# Shaping a nanobody against a START-like domain

The target is a START-like domain-containing protein from Bacteroidota, possibly a single domain of it: MKEAFRLEYSLKGSVPVLWKLISTPNGLSEWFADNVQAEDSIYTFQWGRTSEQAEVVSMVQGESIRYRWLDEPEDTYFEFNIQYSELTGNVSLWVTDYAEPEDQEDAVNLWNYEIEKLMRRSGM

The starting nanobody, numbered sequentially along its chain, is: QVQLVESGGGLVQAGGSLRLSCAASGFTSDSYVINWFRRAPGKEREFVAAIDLSRGDTFYTDSVQGRFTISRDHAKNTVSLQMNSLRPEDTAVYYCAAYYVRSSDDYLYWGQGTRVTVSA

Predicted structure:
Amino acid sequence: MKEAFRLEYSLKGSVPVLWKLISTPNGLSEWFADNVQAEDSIYTFQWGRTSEQAEVVSMVQGESIRYRWLDEPEDTYFEFNIQYSELTGNVSLWVTDYAEPEDQEDAVNLWNYEIEKLMRRSGM
Amino acid sequence: QVQLVESGGGLVQAGGSLRLSCAASGFTSDSYVINWFRRAPGKEREFVAAIDLSRGDTFYTDSVQGRFTISRDHAKNTVSLQMNSLRPEDTAVYYCAAYYVRSSDDYLYWGQGTRVTVSA
Repeated sequence: MKEAFRLEYSLKGSVPVLWKLISTPNGLSEWFADNVQAEDSIYTFQWGRTSEQAEVVSMVQGESIRYRWLDEPEDTYFEFNIQYSELTGNVSLWVTDYAEPEDQEDAVNLWNYEIEKLMRRSGM
Repeated sequence: QVQLVESGGGLVQAGGSLRLSCAASGFTSDSYVINWFRRAPGKEREFVAAIDLSRGDTFYTDSVQGRFTISRDHAKNTVSLQMNSLRPEDTAVYYCAAYYVRSSDDYLYWGQGTRVTVSA
């Protein structure tokens, strides 16, 4: 049974830039998937020879966006949440995802790899 | 830790068949895509076939479509590549590779490979 986990990444740069990278097809295509297309609330992600569809199930503009894989249980999701500290000017990205307990190490390693691509390709 | 071990390679006459196996210690879930790649002498590595363990979807490069079949044996927790109607141009080292779902094929766990030689 898949279980939730959360990761925090410290980033540099602006909230509007990060928001575009996590919430738009073009933004996600820069780091998360090889290609992303959307029709309405359904995003199609392509990795190599495979593609998968997710629905945007909730969004708070500039703060958070939650996606649900259409071929996964309805109570699972992955979510990006931007945290900004006015005191320090620091930007954090929180990622929530679901994985089988035995896969969690691989799932976390993949997120670390993907977020590093985000940082490298966007200057964050 | 996922480790991949290929077996089943060897020498075979053109027109013959071989069955390759990929055993993965650490295949504890269906959240992986298992691939076969091959590298012929003097050529770059190329995709051959893949199976998505969670959905059962299979994929093949055009040159092997209809001759090769990728499949999973749940009881043995292995992935196999049945290669029929073999040709000399199928001669290569065949690699099993795995990635966790929703990643590109540049983030893969690799086996060491098994050699297939198809003689005329």

All structures and effects on binding here are computed predictions, not measurements.

## The binder's CDR3 and its neighbours

What happens if the binder changes R to K at position 55, Y to P at 100 and V to Y at 101? Predicted affinity decreases, and the starting design remains the incumbent, the best so far. In CDR2, K55 switches its salt bridge from target D71 to E52. In CDR3, Y101 also reaches target E52, while P100 trades packing against target D103, D106 and A107 for L110. Losing that broad helix contact may be the cost.

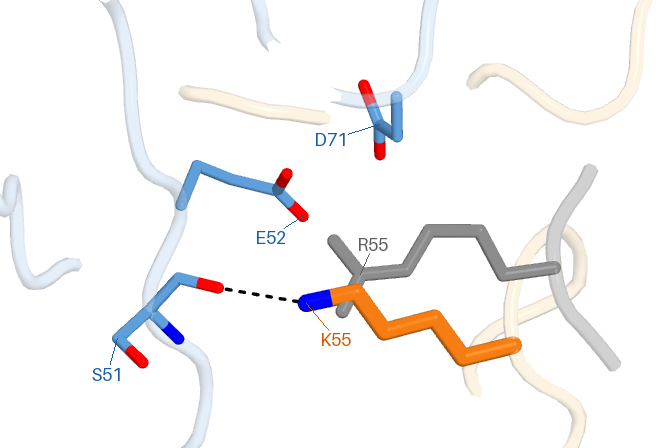
R to K at position 55 beside target S51, E52 and D71, with the old side chain gray, the new orange and the target blue. Dashes in these pictures mark polar contacts in a single prediction; the text counts only contacts that most of the models share.

How about S to A at position 103? The mutation is predicted to be neutral, so the incumbent stays. Alanine rests against target L110 as serine does, suggesting that the hydroxyl adds little.

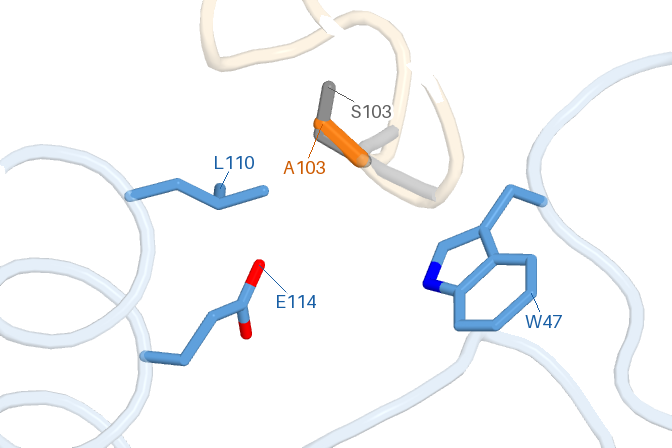
S to A at position 103, near target W47, L110 and E114.

What of Y to R at position 100, D to A at 105 and D to R at 106? The predicted loss is large, and the binder can no longer be placed reliably. Its D105 normally pairs with target R49, and its D106 hydrogen-bonds to target Y113. Replacing these acids and adding arginines probably upsets the local charge pairing.

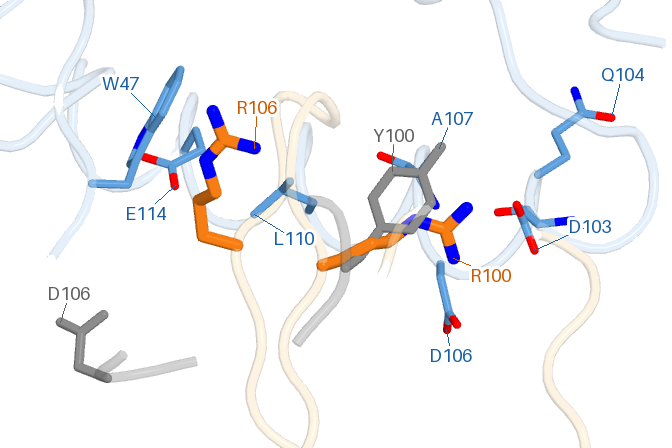
Y to R at 100 and D to R at 106, overlaid on the earlier pose, with target D103, D106 and L110.

Where do Y to K at position 32, R to N at 55 and R to Y at 102 lead? Predicted affinity decreases sharply, with no dependable binding geometry. The original side chains all engage acids: binder Y32 meets target D106, binder R55 meets target D71, and binder R102 bridges target E52, D71 and E72. Their separate costs cannot be distinguished here.

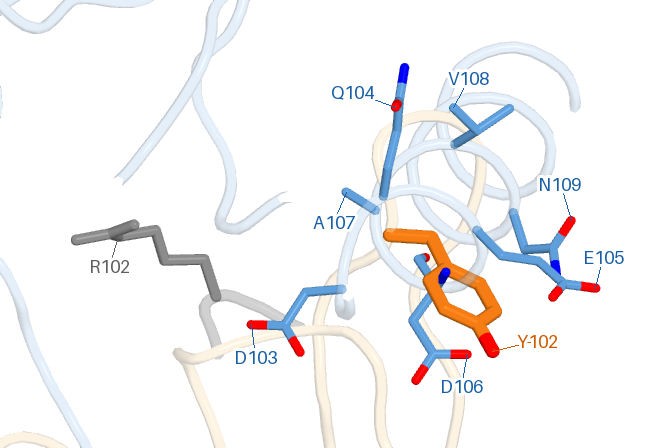
R to Y at position 102, overlaid on the earlier pose, with target D103 through N109.

What follows from S to V at position 103 and D to F at 105? This is expected to be a much weaker binder, and its placement is uncertain. Phenylalanine cannot replace the salt bridge to target R49, and branched valine may fit poorly beside target L110.

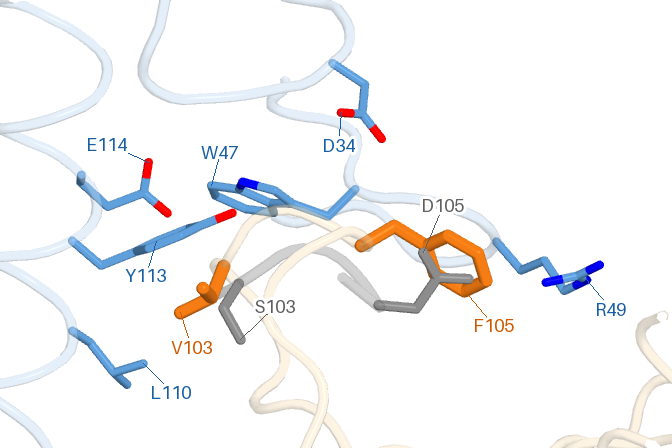
S to V at 103 and D to F at 105, with target R49 and L110.

## CDR1 and CDR3 along the target helix

What does Y to H at position 32 do alone? It is predicted to weaken binding greatly, and no convincing complex emerges. This CDR1 tyrosine lies against target D106 and hydrogen-bonds to it; the shorter histidine plausibly cannot do both.

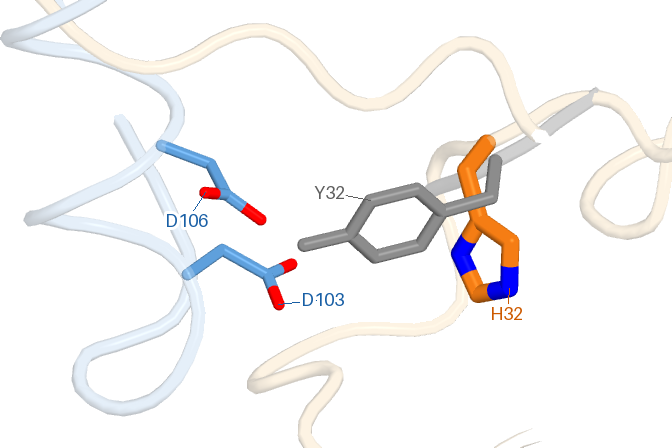
Y to H at position 32, overlaid on the earlier pose, with target D103 and D106.

And D to Q at position 106 with Y to F at 107? The pair brings a predicted gain and enters the incumbent. Binder Q106 lies against target Y113 in place of the former hydrogen bond, while F107 loses steady contact with target L110 and Y113. The benefit may arise elsewhere, as binder S29 now touches target E100 and binder S104 hydrogen-bonds to target D34.

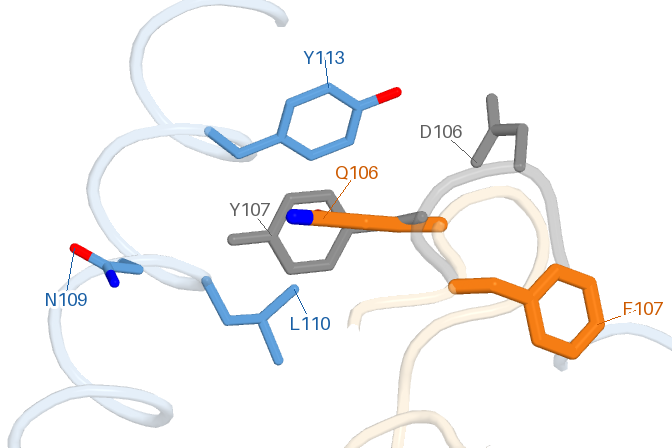
D to Q at 106 and Y to F at 107, with target N109, L110 and Y113.

How does this design take Y to R at position 100 and S to M at 103? The round is predicted to be deleterious. Binder R100 forms a salt bridge with target D106, and binder M103 reaches target Y113. However, the nanobody shifts, and its T28 and S29 lose hydrogen bonds to target E102 and D103, which may outweigh the additions.

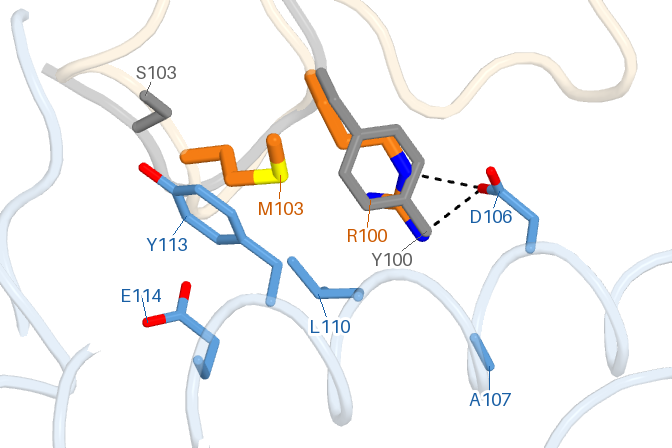
Y to R at 100 and S to M at 103 near target D106, L110 and Y113, with the old binder overlaid on the new pose.

What about Y to R at position 32, R to F at 102 and D to I at 105? A large predicted loss follows, without a trustworthy pose. Phenylalanine cannot reproduce binder R102's salt bridges to target E52 and E72, and the sensitive Y32 disappears too. Binder D105 makes little contact in this incumbent.

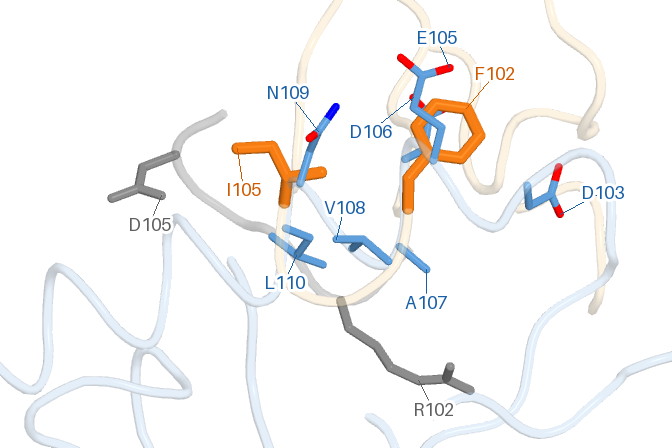
R to F at 102 and D to I at 105, overlaid on the earlier pose, with target D103, D106 and L110.

What comes of Y to K at position 99, Q to D at 106 and F to Y at 107? Predicted affinity increases, making this the incumbent. The binder's restored D106 hydrogen-bonds to target Y113 and pairs with target K117, while its Y107 covers target N109, L110 and Y113. Only K99 now differs from the start, so it accounts for the advantage over that design. It merely grazes target W47, and its own contacts do not explain why.

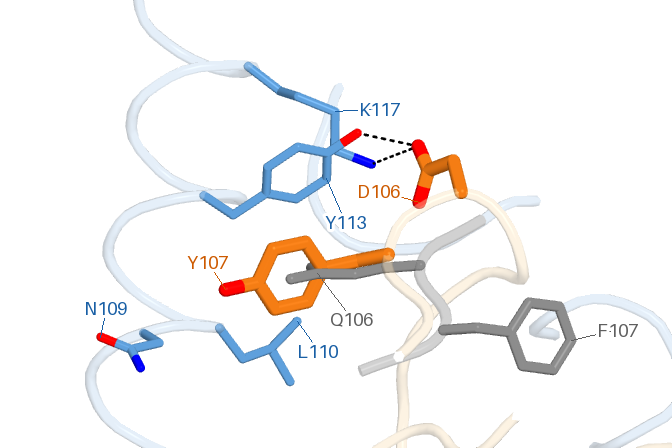
Q to D at 106 and F to Y at 107, with target L110, Y113 and K117.

How do Y to L at position 100, R to Y at 102 and D to I at 106 fare? They are predicted to weaken binding severely. All three side chains still touch the target, but their positions lose the salt bridges to target E52, E72 and K117. Hydrophobic contact seems a poor substitute for those charge pairs.

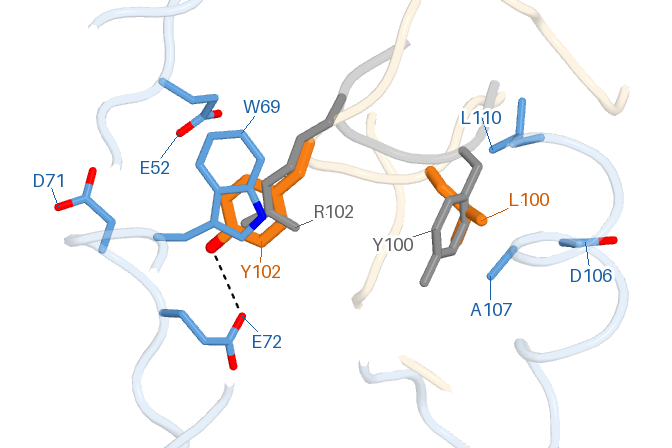
Y to L at 100 and R to Y at 102, with target E52, E72 and L110.

What if we take T to A at position 28, Y to P at 100 and D to H at 106? Predicted affinity decreases. Binder A28 loses the hydrogen bond to target E102, P100 only brushes target L110, and H106 lacks the bridge to target K117. Binder Y32 also loses helix contacts, so the damage may be spread across both loops.

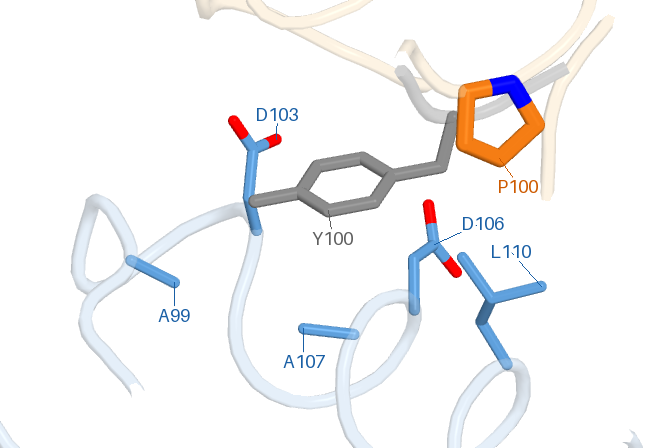
Y to P at position 100, with target D103, A107 and L110.

What does Y to I at position 107 do by itself? It gives a predicted loss. Isoleucine fails to hold the patch of target N109, L110 and Y113, and the binder's neighbouring D106 loses some contact with target Y113. A short, branched side chain may suit this surface poorly.

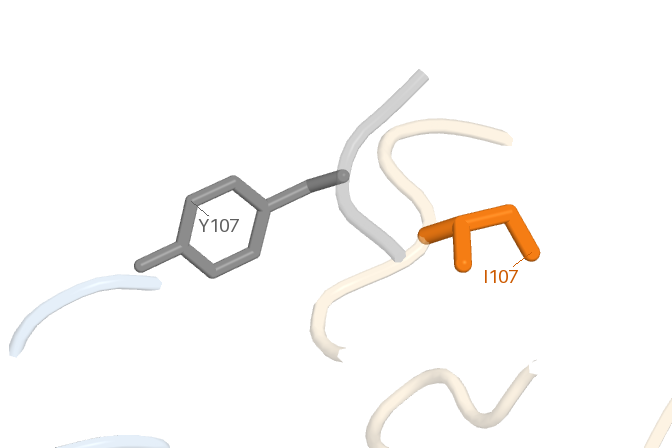
Y to I at position 107, with the old binder overlaid on the new pose.

## The middle of CDR3

What results from S to W at position 29, S to Q at 104 and Y to L at 107? Predicted affinity is about unchanged, and the incumbent stays. Binder Q104 hydrogen-bonds to target D34 and K117, and binder L107 retains target L110 and Y113. The nanobody shifts: its W29 and Y32 lose hold of target D103 while its N-terminus meets target D106, so gains and losses may cancel.

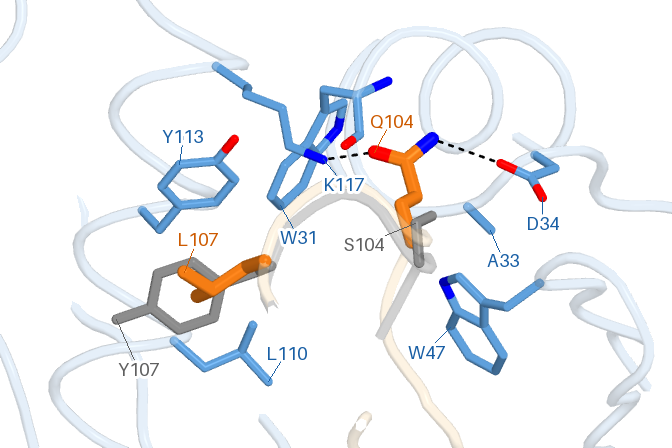
S to Q at 104 and Y to L at 107, with target D34, L110, Y113 and K117.

And S to D at position 103? This is predicted to be strongly deleterious, leaving the binding geometry unresolved. Burying a charge against hydrophobic target L110, near acidic target E114, is a likely penalty.

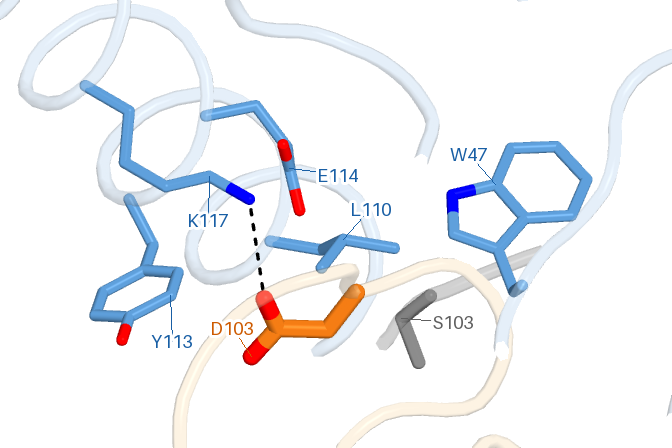
S to D at position 103, with target W47, L110 and E114.

How about R to Q at position 102 with S to W at 103? The result is expected to be a far weaker binder. Its Q102 still lies against target W47, E52 and W69 but forms no salt bridges. Its W103 reaches target F32, L110, W111 and E114, while its S104 loses target D34. The extra packing apparently cannot repay the lost polar contacts.

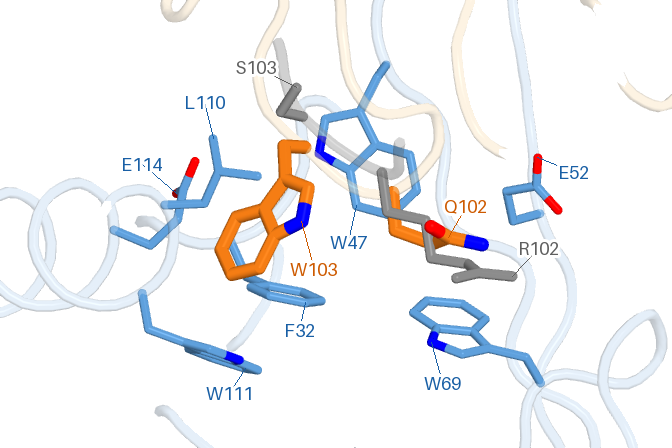
R to Q at 102 and S to W at 103, with target W47, E52, L110 and W111.

What happens with V to Y at position 101 alone? It is predicted to strengthen binding and is kept. Valine scarcely reaches target L110, whereas the longer tyrosine hydrogen-bonds to target K2 and E72, apparently outweighing binder T28's lost bond to target E102. The first round's predicted loss therefore probably comes from the accompanying mutations, although the background differs.

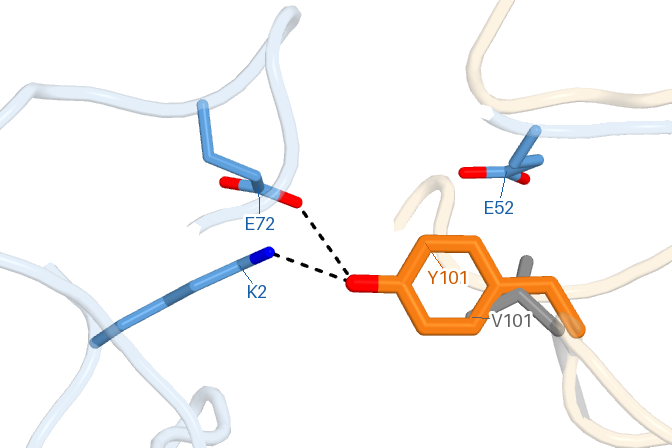
V to Y at position 101, with target K2, E52 and E72.

## The whole interface

The best design carries Y to K at position 99 and V to Y at 101, and is expected to be a much stronger binder than the start: QVQLVESGGGLVQAGGSLRLSCAASGFTSDSYVINWFRRAPGKEREFVAAIDLSRGDTFYTDSVQGRFTISRDHAKNTVSLQMNSLRPEDTAVYYCAAKYYRSSDDYLYWGQGTRVTVSA

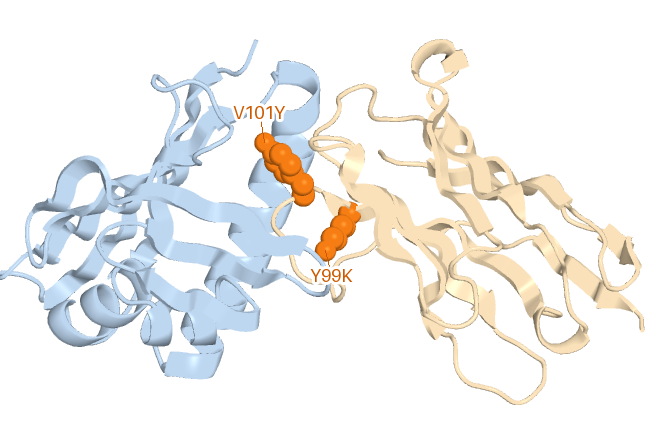
The final complex, with the target pale blue, the binder pale orange and the side chains that differ from the start as orange spheres.

The predictions favor a binder with tyrosine at 32 against target D103 and D106, tyrosine at 101 reaching target K2 and E72, and lysine at 99, for reasons that remain unclear. Beside target L110, position 103 does best small and uncharged. Tyrosine suits 107, although phenylalanine and leucine are tolerated alongside other mutations.

With less certainty, because the evidence comes from combined mutations, they favor keeping binder Y100 on the helix, R102 among target E52, D71 and E72, and aspartates at 105 and 106 facing target R49 and K117. They disfavor histidine at 32, aspartate at 103, isoleucine at 107, probably proline at 100, and trading salt bridges for hydrophobic bulk.